The starting design is a nanobody that sits against a largely helical surface of its target, a Sel1 repeat family protein from Pseudomonadota. Its CDR2 and CDR3 loops make most of the contacts, with some help from CDR1. All the structures and binding effects described here are computed, and none has been measured.

Target sequence: MVDQLNEKKAFLTWEKSVVSLKTDARQGSARAQRLLAMRYLRGRGVPKDETIAFYWMQLAAQQNFALAHRSLGELYENGSGIALDMTLAGHWYRLAAEQGDPIAKKHLQRLAQPNT

Starting nanobody: EVQLLESGGGEVQPGGSLRLSCAASGFTIDFSIVSWYRQAPGKQREWVSTIDFEDFIDYAESVKGRFTISRDNAKNTLYLQMSSLRAEDTAVYYCAKVKKPLVRILDFRKAEQYWGQGTLVTVKP

Modelled complex:
Amino acid sequence: MVDQLNEKKAFLTWEKSVVSLKTDARQGSARAQRLLAMRYLRGRGVPKDETIAFYWMQLAAQQNFALAHRSLGELYENGSGIALDMTLAGHWYRLAAEQGDPIAKKHLQRLAQPNT
Amino acid sequence: EVQLLESGGGEVQPGGSLRLSCAASGFTIDFSIVSWYRQAPGKQREWVSTIDFEDFIDYAESVKGRFTISRDNAKNTLYLQMSSLRAEDTAVYYCAKVKKPLVRILDFRKAEQYWGQGTLVTVKP
């Protein structure tokens, strides 16, 4: 009983925040577009959908947003919502790393190591 | 290559119904911003309805409540169900697809589009 009530509260909170994210994302906010994409990857407040996540992440990445560049690289590396493409993953990681994203730098170092 | 092929136009009496189809190729319709526009003789092309990749739907005020946009993702086809047709609905109807991913989705009418060849709808006087 209590666990079901807590699950209902958590779900309603995710739904309300997704409505706000959708509003801001449709108006062109790169931050909202990336956060909305992450919701679709996890199925939080929306049904999980990696293809929709990829489209939102692509829009965020067009706006020269380092976190979106790294996240788009991760989608290409994992084949999430788009065909796996390690060359494009490296490309997007490089763009994020050039903007100081330390995680993207680690990804590039990992991808540069043969047989790892 | 992107192609949009409209069909289903014809002559209809006032108050009648028609269903227009737009067969799409060269892209996946369920992950696009796709629209119906129309152009009456001697007038500028006007927006009719749009559906986006999250199934957000909007209509021009002149057709709201009478027209229904939908898509069939398995057939990669966009539809326009028209009912309660009036003489002022007489026009060539065009299917359109926004060319590039659009950062501000609400600006879709300002974006470059791929266009179909159109299908004529004639509502008799």

Residues are numbered sequentially along each chain, with no antibody numbering scheme. The target's Arg26 is a focal point: the binder's Asp52 forms a salt bridge with it, Phe56 lies against it, and Ile105 holds it through packing and a hydrogen bond between backbones. Nearby, target Trp56 meets the binder's Phe53, Glu54 and Ile105. In CDR1, Phe31 rests on target Thr51 and Tyr55.

Each step makes one or more substitutions in the parent, the best nanobody up to that point.

## Step 1: F53L

Can leucine stand in for phenylalanine in CDR2?

Result: F53L is expected to reduce affinity. Phe53 rests against target Trp56, whereas the leucine variant cannot be placed reliably on the target. A flat aromatic ring may suit the tryptophan better than a smaller, branched side chain does.

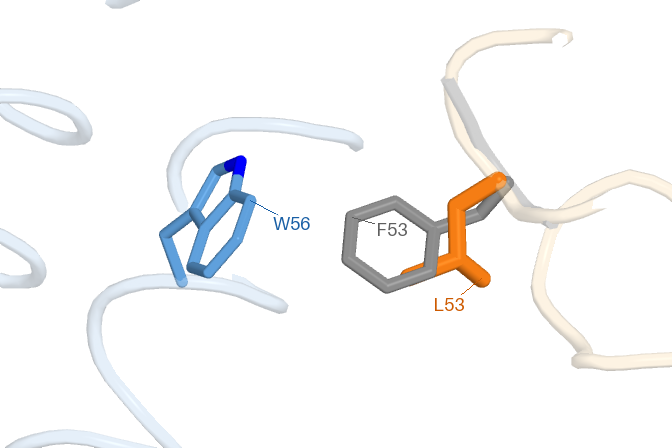
F53L overlaid on the parent's pose beside target Trp56, with the old side chain in gray, the new one in orange and the target in blue. Throughout, dashed lines are the polar contacts of just the one model drawn; a bond that most other predictions lack is treated as absent in the text.

## Step 2: P101N

What happens when a CDR3 proline becomes a small, polar asparagine?

Result: The prediction for P101N is reduced affinity. Pro101 only grazes target Gln58, Leu59 and Gln62, and the variant has no dependable pose, so the contacts do little to explain the loss.

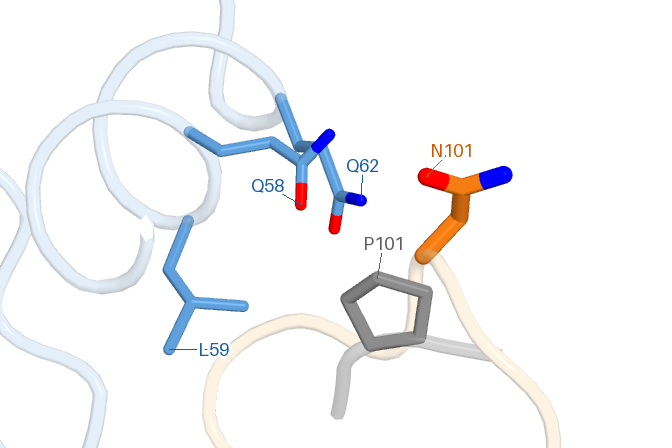
P101N overlaid on the parent's pose, with target Gln58, Leu59 and Gln62.

## Step 3: P101R

Does a long, positively charged side chain suit the same position?

Result: P101R is also expected to reduce affinity. Arginine could in principle hydrogen-bond to the target glutamines that proline brushes, but no trustworthy arrangement emerges to support that.

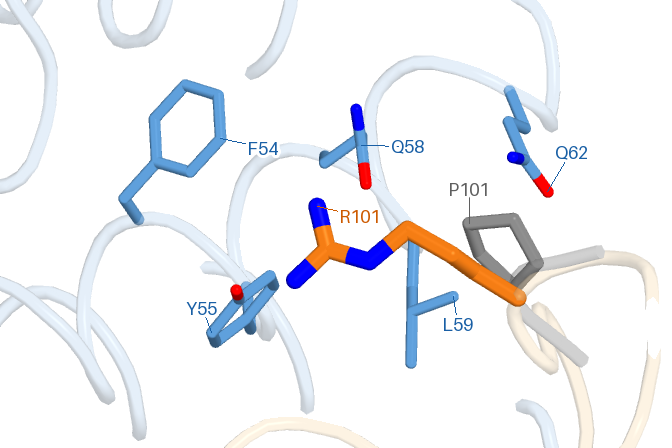
P101R superimposed on the parent's pose, near target Tyr55, Gln58, Leu59 and Gln62.

## Step 4: P101H

How does histidine's ring compare with proline's?

Result: Affinity is predicted to fall with P101H. Proline's light contacts give way to an uncertain binding mode. Histidine's ring does not close onto the backbone, so it cannot restrain the loop in the same way.

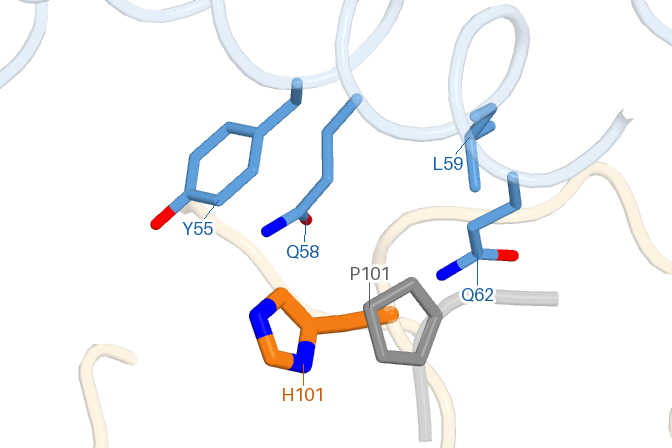
P101H laid onto the parent's pose, beside target Tyr55, Gln58, Leu59 and Gln62.

## Step 5: V103Q

Would a glutamine in CDR3 fit among the target's own glutamines?

Result: V103Q is expected to reduce affinity. Val103 packs against target Gln62 and Gln63 while its backbone hydrogen-bonds to Gln33. The variant's placement is unresolved, but a compact valine may seat that backbone better than a long, flexible side chain.

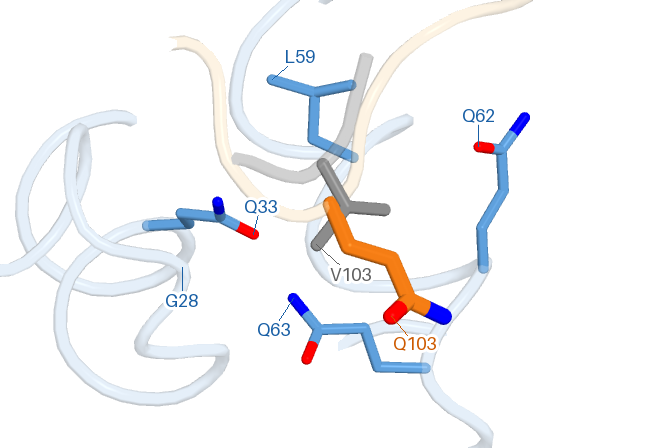
V103Q among target Gly28, Gln33, Leu59, Gln62 and Gln63.

## Step 6: P101L

What about a hydrophobic replacement for Pro101?

Result: P101L lowers the expected affinity. Although proline lies near target Leu59, leucine yields no convincing pose. With polar, charged, aromatic and aliphatic replacements all faring worse, a reasonable inference is that proline matters for the shape of CDR3.

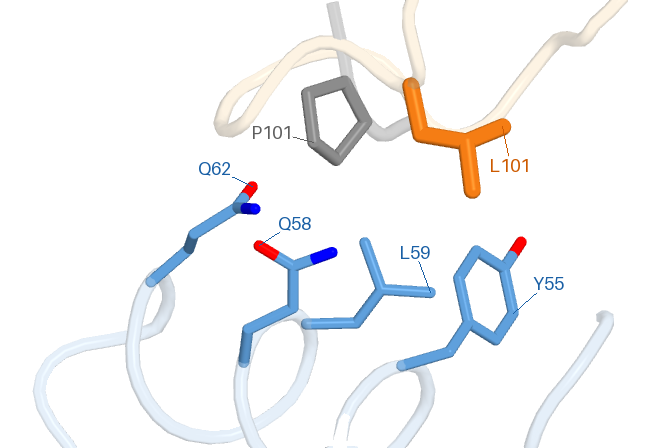
P101L next to target Tyr55, Gln58, Leu59 and Gln62.

## Step 7: R104A

What does trimming a CDR3 arginine to alanine do?

Result: Reduced affinity is expected from R104A. Arg104 lies along target Gln27, and alanine's lone methyl group probably cannot cover the same surface, though the variant's geometry is too uncertain to confirm this.

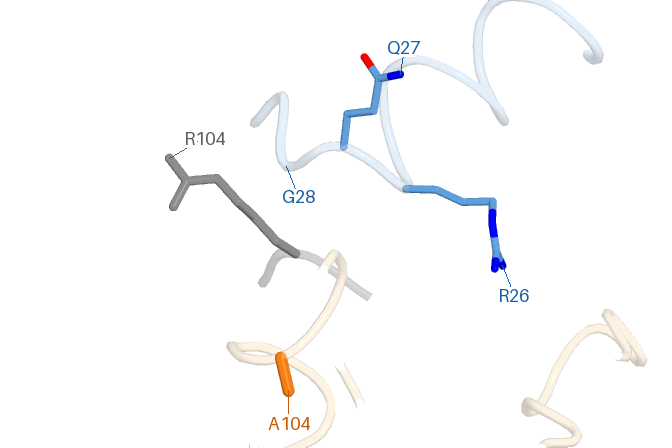
R104A overlaid on the parent's pose, with target Arg26, Gln27 and Gly28.

## Step 8: F56W and I105S

How does a larger ring in CDR2 combine with a small, polar residue in CDR3?

Result: Together, F56W and I105S are expected to reduce affinity. Both original residues press against target Arg26, and Ile105 also meets target Trp56. The variant finds no reliable seat. Serine may give up hydrophobic packing, or tryptophan may crowd the site, but their effects cannot be separated.

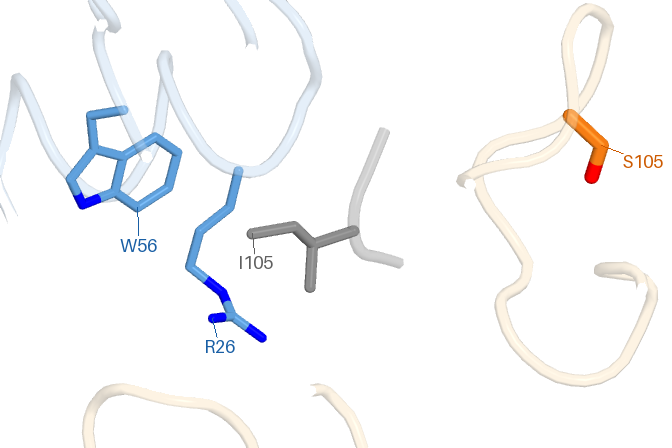
I105S from the double variant, laid onto the parent's pose beside target Arg26 and Trp56.

## Step 9: E54Y

Can an aromatic residue take over from the CDR2 glutamate?

Result: E54Y is predicted to reduce affinity. Glu54 forms a salt bridge with target Lys22, hydrogen-bonds to Tyr40 and Trp56, and packs against both rings and Ile52. Tyrosine is bulkier and uncharged, which probably suits this network poorly, and its own contacts cannot be assigned with confidence.

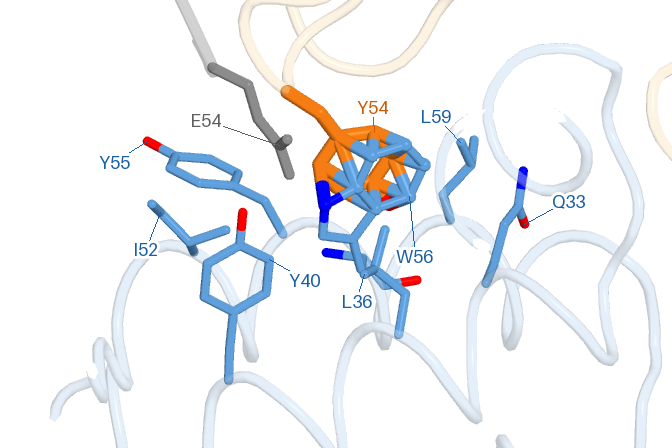
E54Y with surrounding target residues including Tyr40, Ile52 and Trp56.

## Step 10: E54M

Does methionine, closer to glutamate in size, behave differently?

Result: Expected affinity drops with E54M too, again without a well-defined pose. Methionine cannot pair with target Lys22 and is a poor hydrogen-bond partner for Tyr40 and Trp56. Both substitutions suggest that the carboxylate matters here.

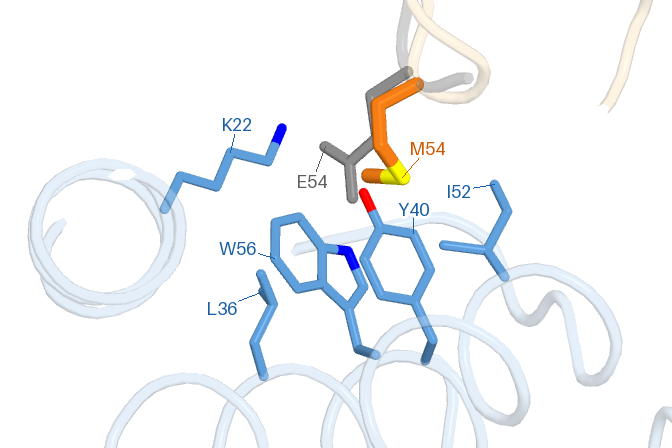
E54M near target Lys22, Leu36, Tyr40, Ile52 and Trp56.

## Step 11: L102I

What follows from swapping a CDR3 leucine for its isomer?

Result: L102I is expected to enhance affinity, and this variant becomes the parent. Either residue only skims target Leu59. Elsewhere, the binder's Val103 gains contact with target Gly28, while Glu54 loses its salt bridge to target Lys22. These changes do not clearly explain the gain, though isoleucine's branch close to the backbone may favor a useful loop shape.

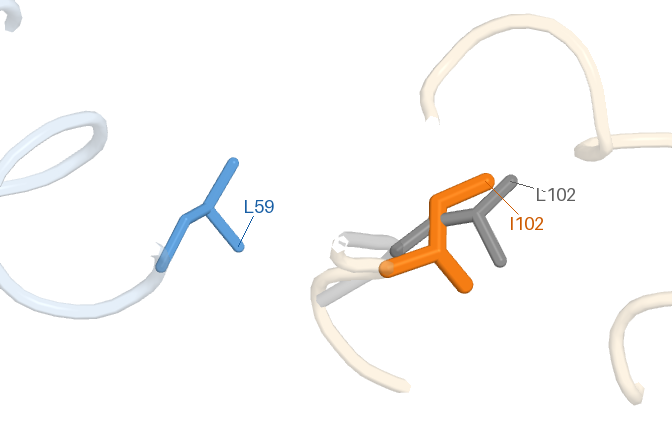
L102I beside target Leu59.

## Step 12: E54D

What if binder position 54 keeps its charge on a shorter side chain?

Result: E54D is expected to enhance affinity greatly, and it joins L102I in the parent. Asp54 keeps the hydrogen bonds and packing with target Tyr40 and Trp56, restores the salt bridge to Lys22, and adds a hydrogen bond from its backbone to Arg26.

Other contacts shift too. The binder's Phe53 reaches target Leu59, and Leu106 gains packing and a backbone-to-backbone hydrogen bond with target Arg26, although Val103 leaves target Gly28. The shorter acid plausibly lets both loops settle closer.

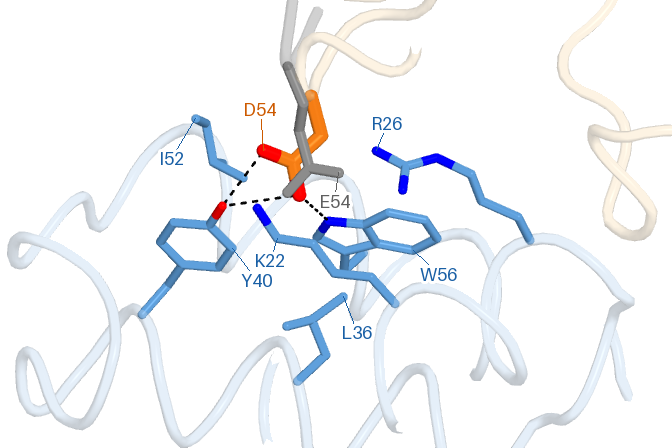
E54D among target residues including Lys22, Arg26, Tyr40 and Trp56.

## Step 13: D52Y

Could tyrosine replace Asp52 as a partner for the target's arginine?

Result: A large reduction in affinity is expected from D52Y. The salt bridge from Asp52 to target Arg26 disappears, and Tyr52 makes no lasting contact. The binder's Asp54 now pairs with Arg26, but loses its backbone hydrogen bond to that residue and its hold on target Tyr40. One acid seems unable to do the work of two.

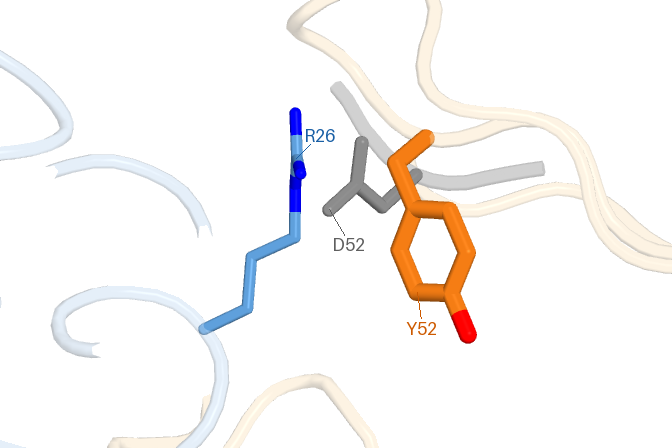
D52Y beside target Arg26.

## Step 14: F56Y

Does adding a hydroxyl to the binder's Phe56 matter?

Result: F56Y is expected to leave affinity about the same, so the parent keeps phenylalanine. Both rings lie against target Arg26, and the hydroxyl adds no evident interaction.

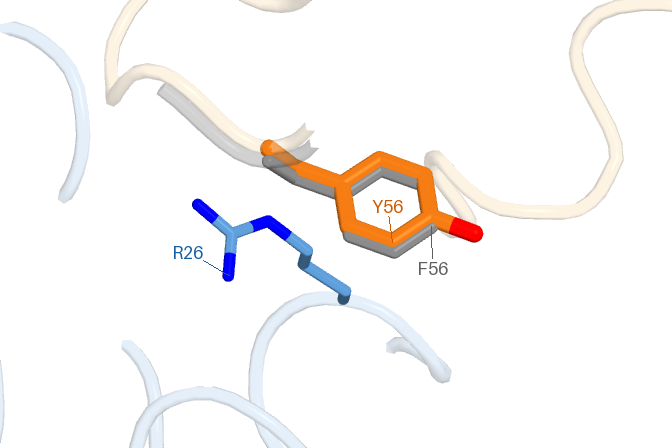
F56Y beside target Arg26.

## Step 15: D52S

Would a small, polar serine serve at binder position 52?

Result: D52S is expected to reduce affinity. Ser52 gives up the salt bridge to target Arg26 and finds no stable partner. Once more the binder's Asp54 pairs with that arginine, this time losing its contacts with target Tyr40 and its hydrogen bond to Trp56. Since small and large replacements both cause such a shift, the missing charge is the likely common cause.

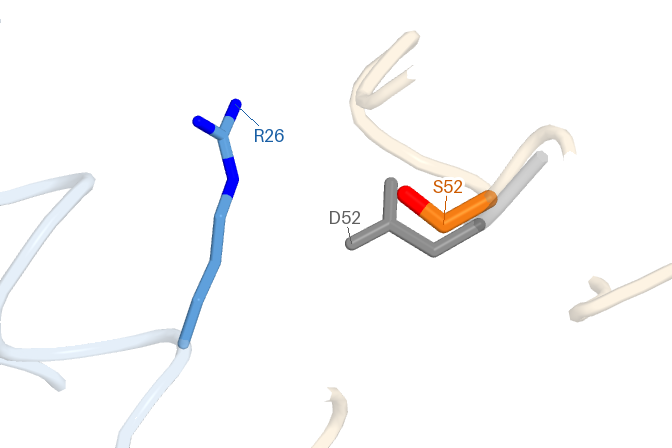
D52S next to target Arg26.

## Step 16: D30K and F56Y

What happens when a charge reversal in CDR1 accompanies the CDR2 tyrosine?

Result: D30K with F56Y is expected to enhance affinity, and both are kept. Asp30 packs against target Tyr55, whereas Lys30 only brushes target Ile52. Tyr56 maintains the ring contact with target Arg26. Because F56Y alone makes little difference to the same parent, the gain probably comes from D30K or from the pairing, though the contacts do not show why.

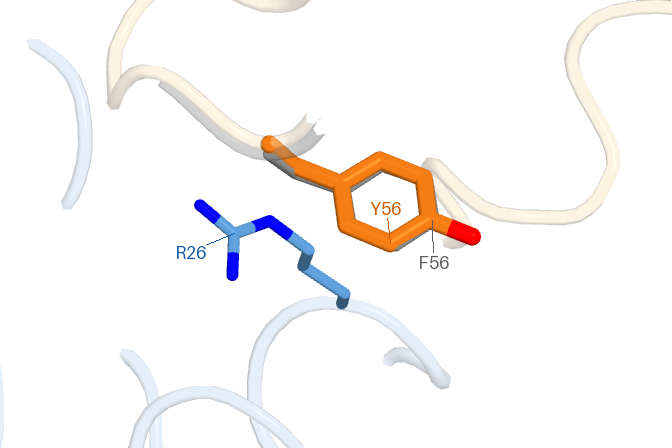
F56Y from the double variant, beside target Arg26.

## The resulting design

The best design overall carries D30K, E54D, F56Y and L102I. Its predicted affinity is far better than that of the starting nanobody, and its interface is modelled with moderate confidence.

Final nanobody: EVQLLESGGGEVQPGGSLRLSCAASGFTIKFSIVSWYRQAPGKQREWVSTIDFDDYIDYAESVKGRFTISRDNAKNTLYLQMSSLRAEDTAVYYCAKVKKPIVRILDFRKAEQYWGQGTLVTVKP

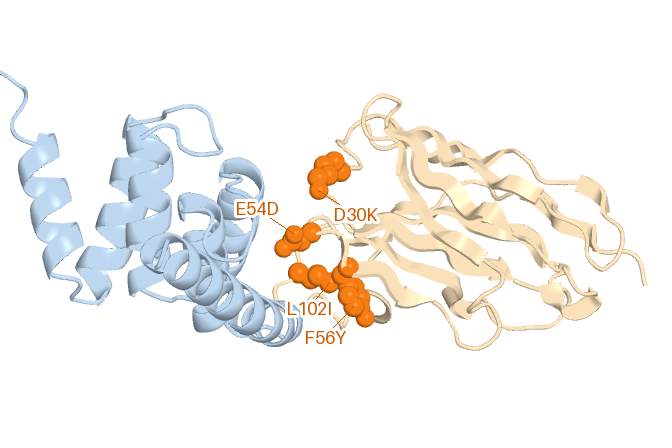
The whole final complex, with the target in pale blue, the binder in pale orange and the side chains changed by D30K, E54D, F56Y and L102I as orange spheres.

## What this target wants

The predictions favor two short acids in the binder's CDR2. Asp52 pairs with target Arg26, apparently leaving Asp54 free to engage target Lys22, Tyr40 and Trp56. Aromatic rings complete the loop, with Phe53 against target Tyr55, Trp56 and Leu59, and either phenylalanine or tyrosine at binder position 56 against Arg26. In CDR1, Phe31 covers target Thr51 and Tyr55, and Lys30 is favored in the company of Tyr56.

In CDR3, the favored pattern is proline at 101 and isoleucine at 102, perhaps for loop shape, followed by a compact Val103 at target Gln33 and Gln63 and a long Arg104 along target Gln27. The binder's hydrophobic Ile105 and Leu106 hold target Arg26 through both packing and backbone hydrogen bonds.

The predictions argue against removing either CDR2 charge, replacing Pro101, shrinking Phe53 or Arg104, putting glutamine at 103, or combining tryptophan at 56 with serine at 105.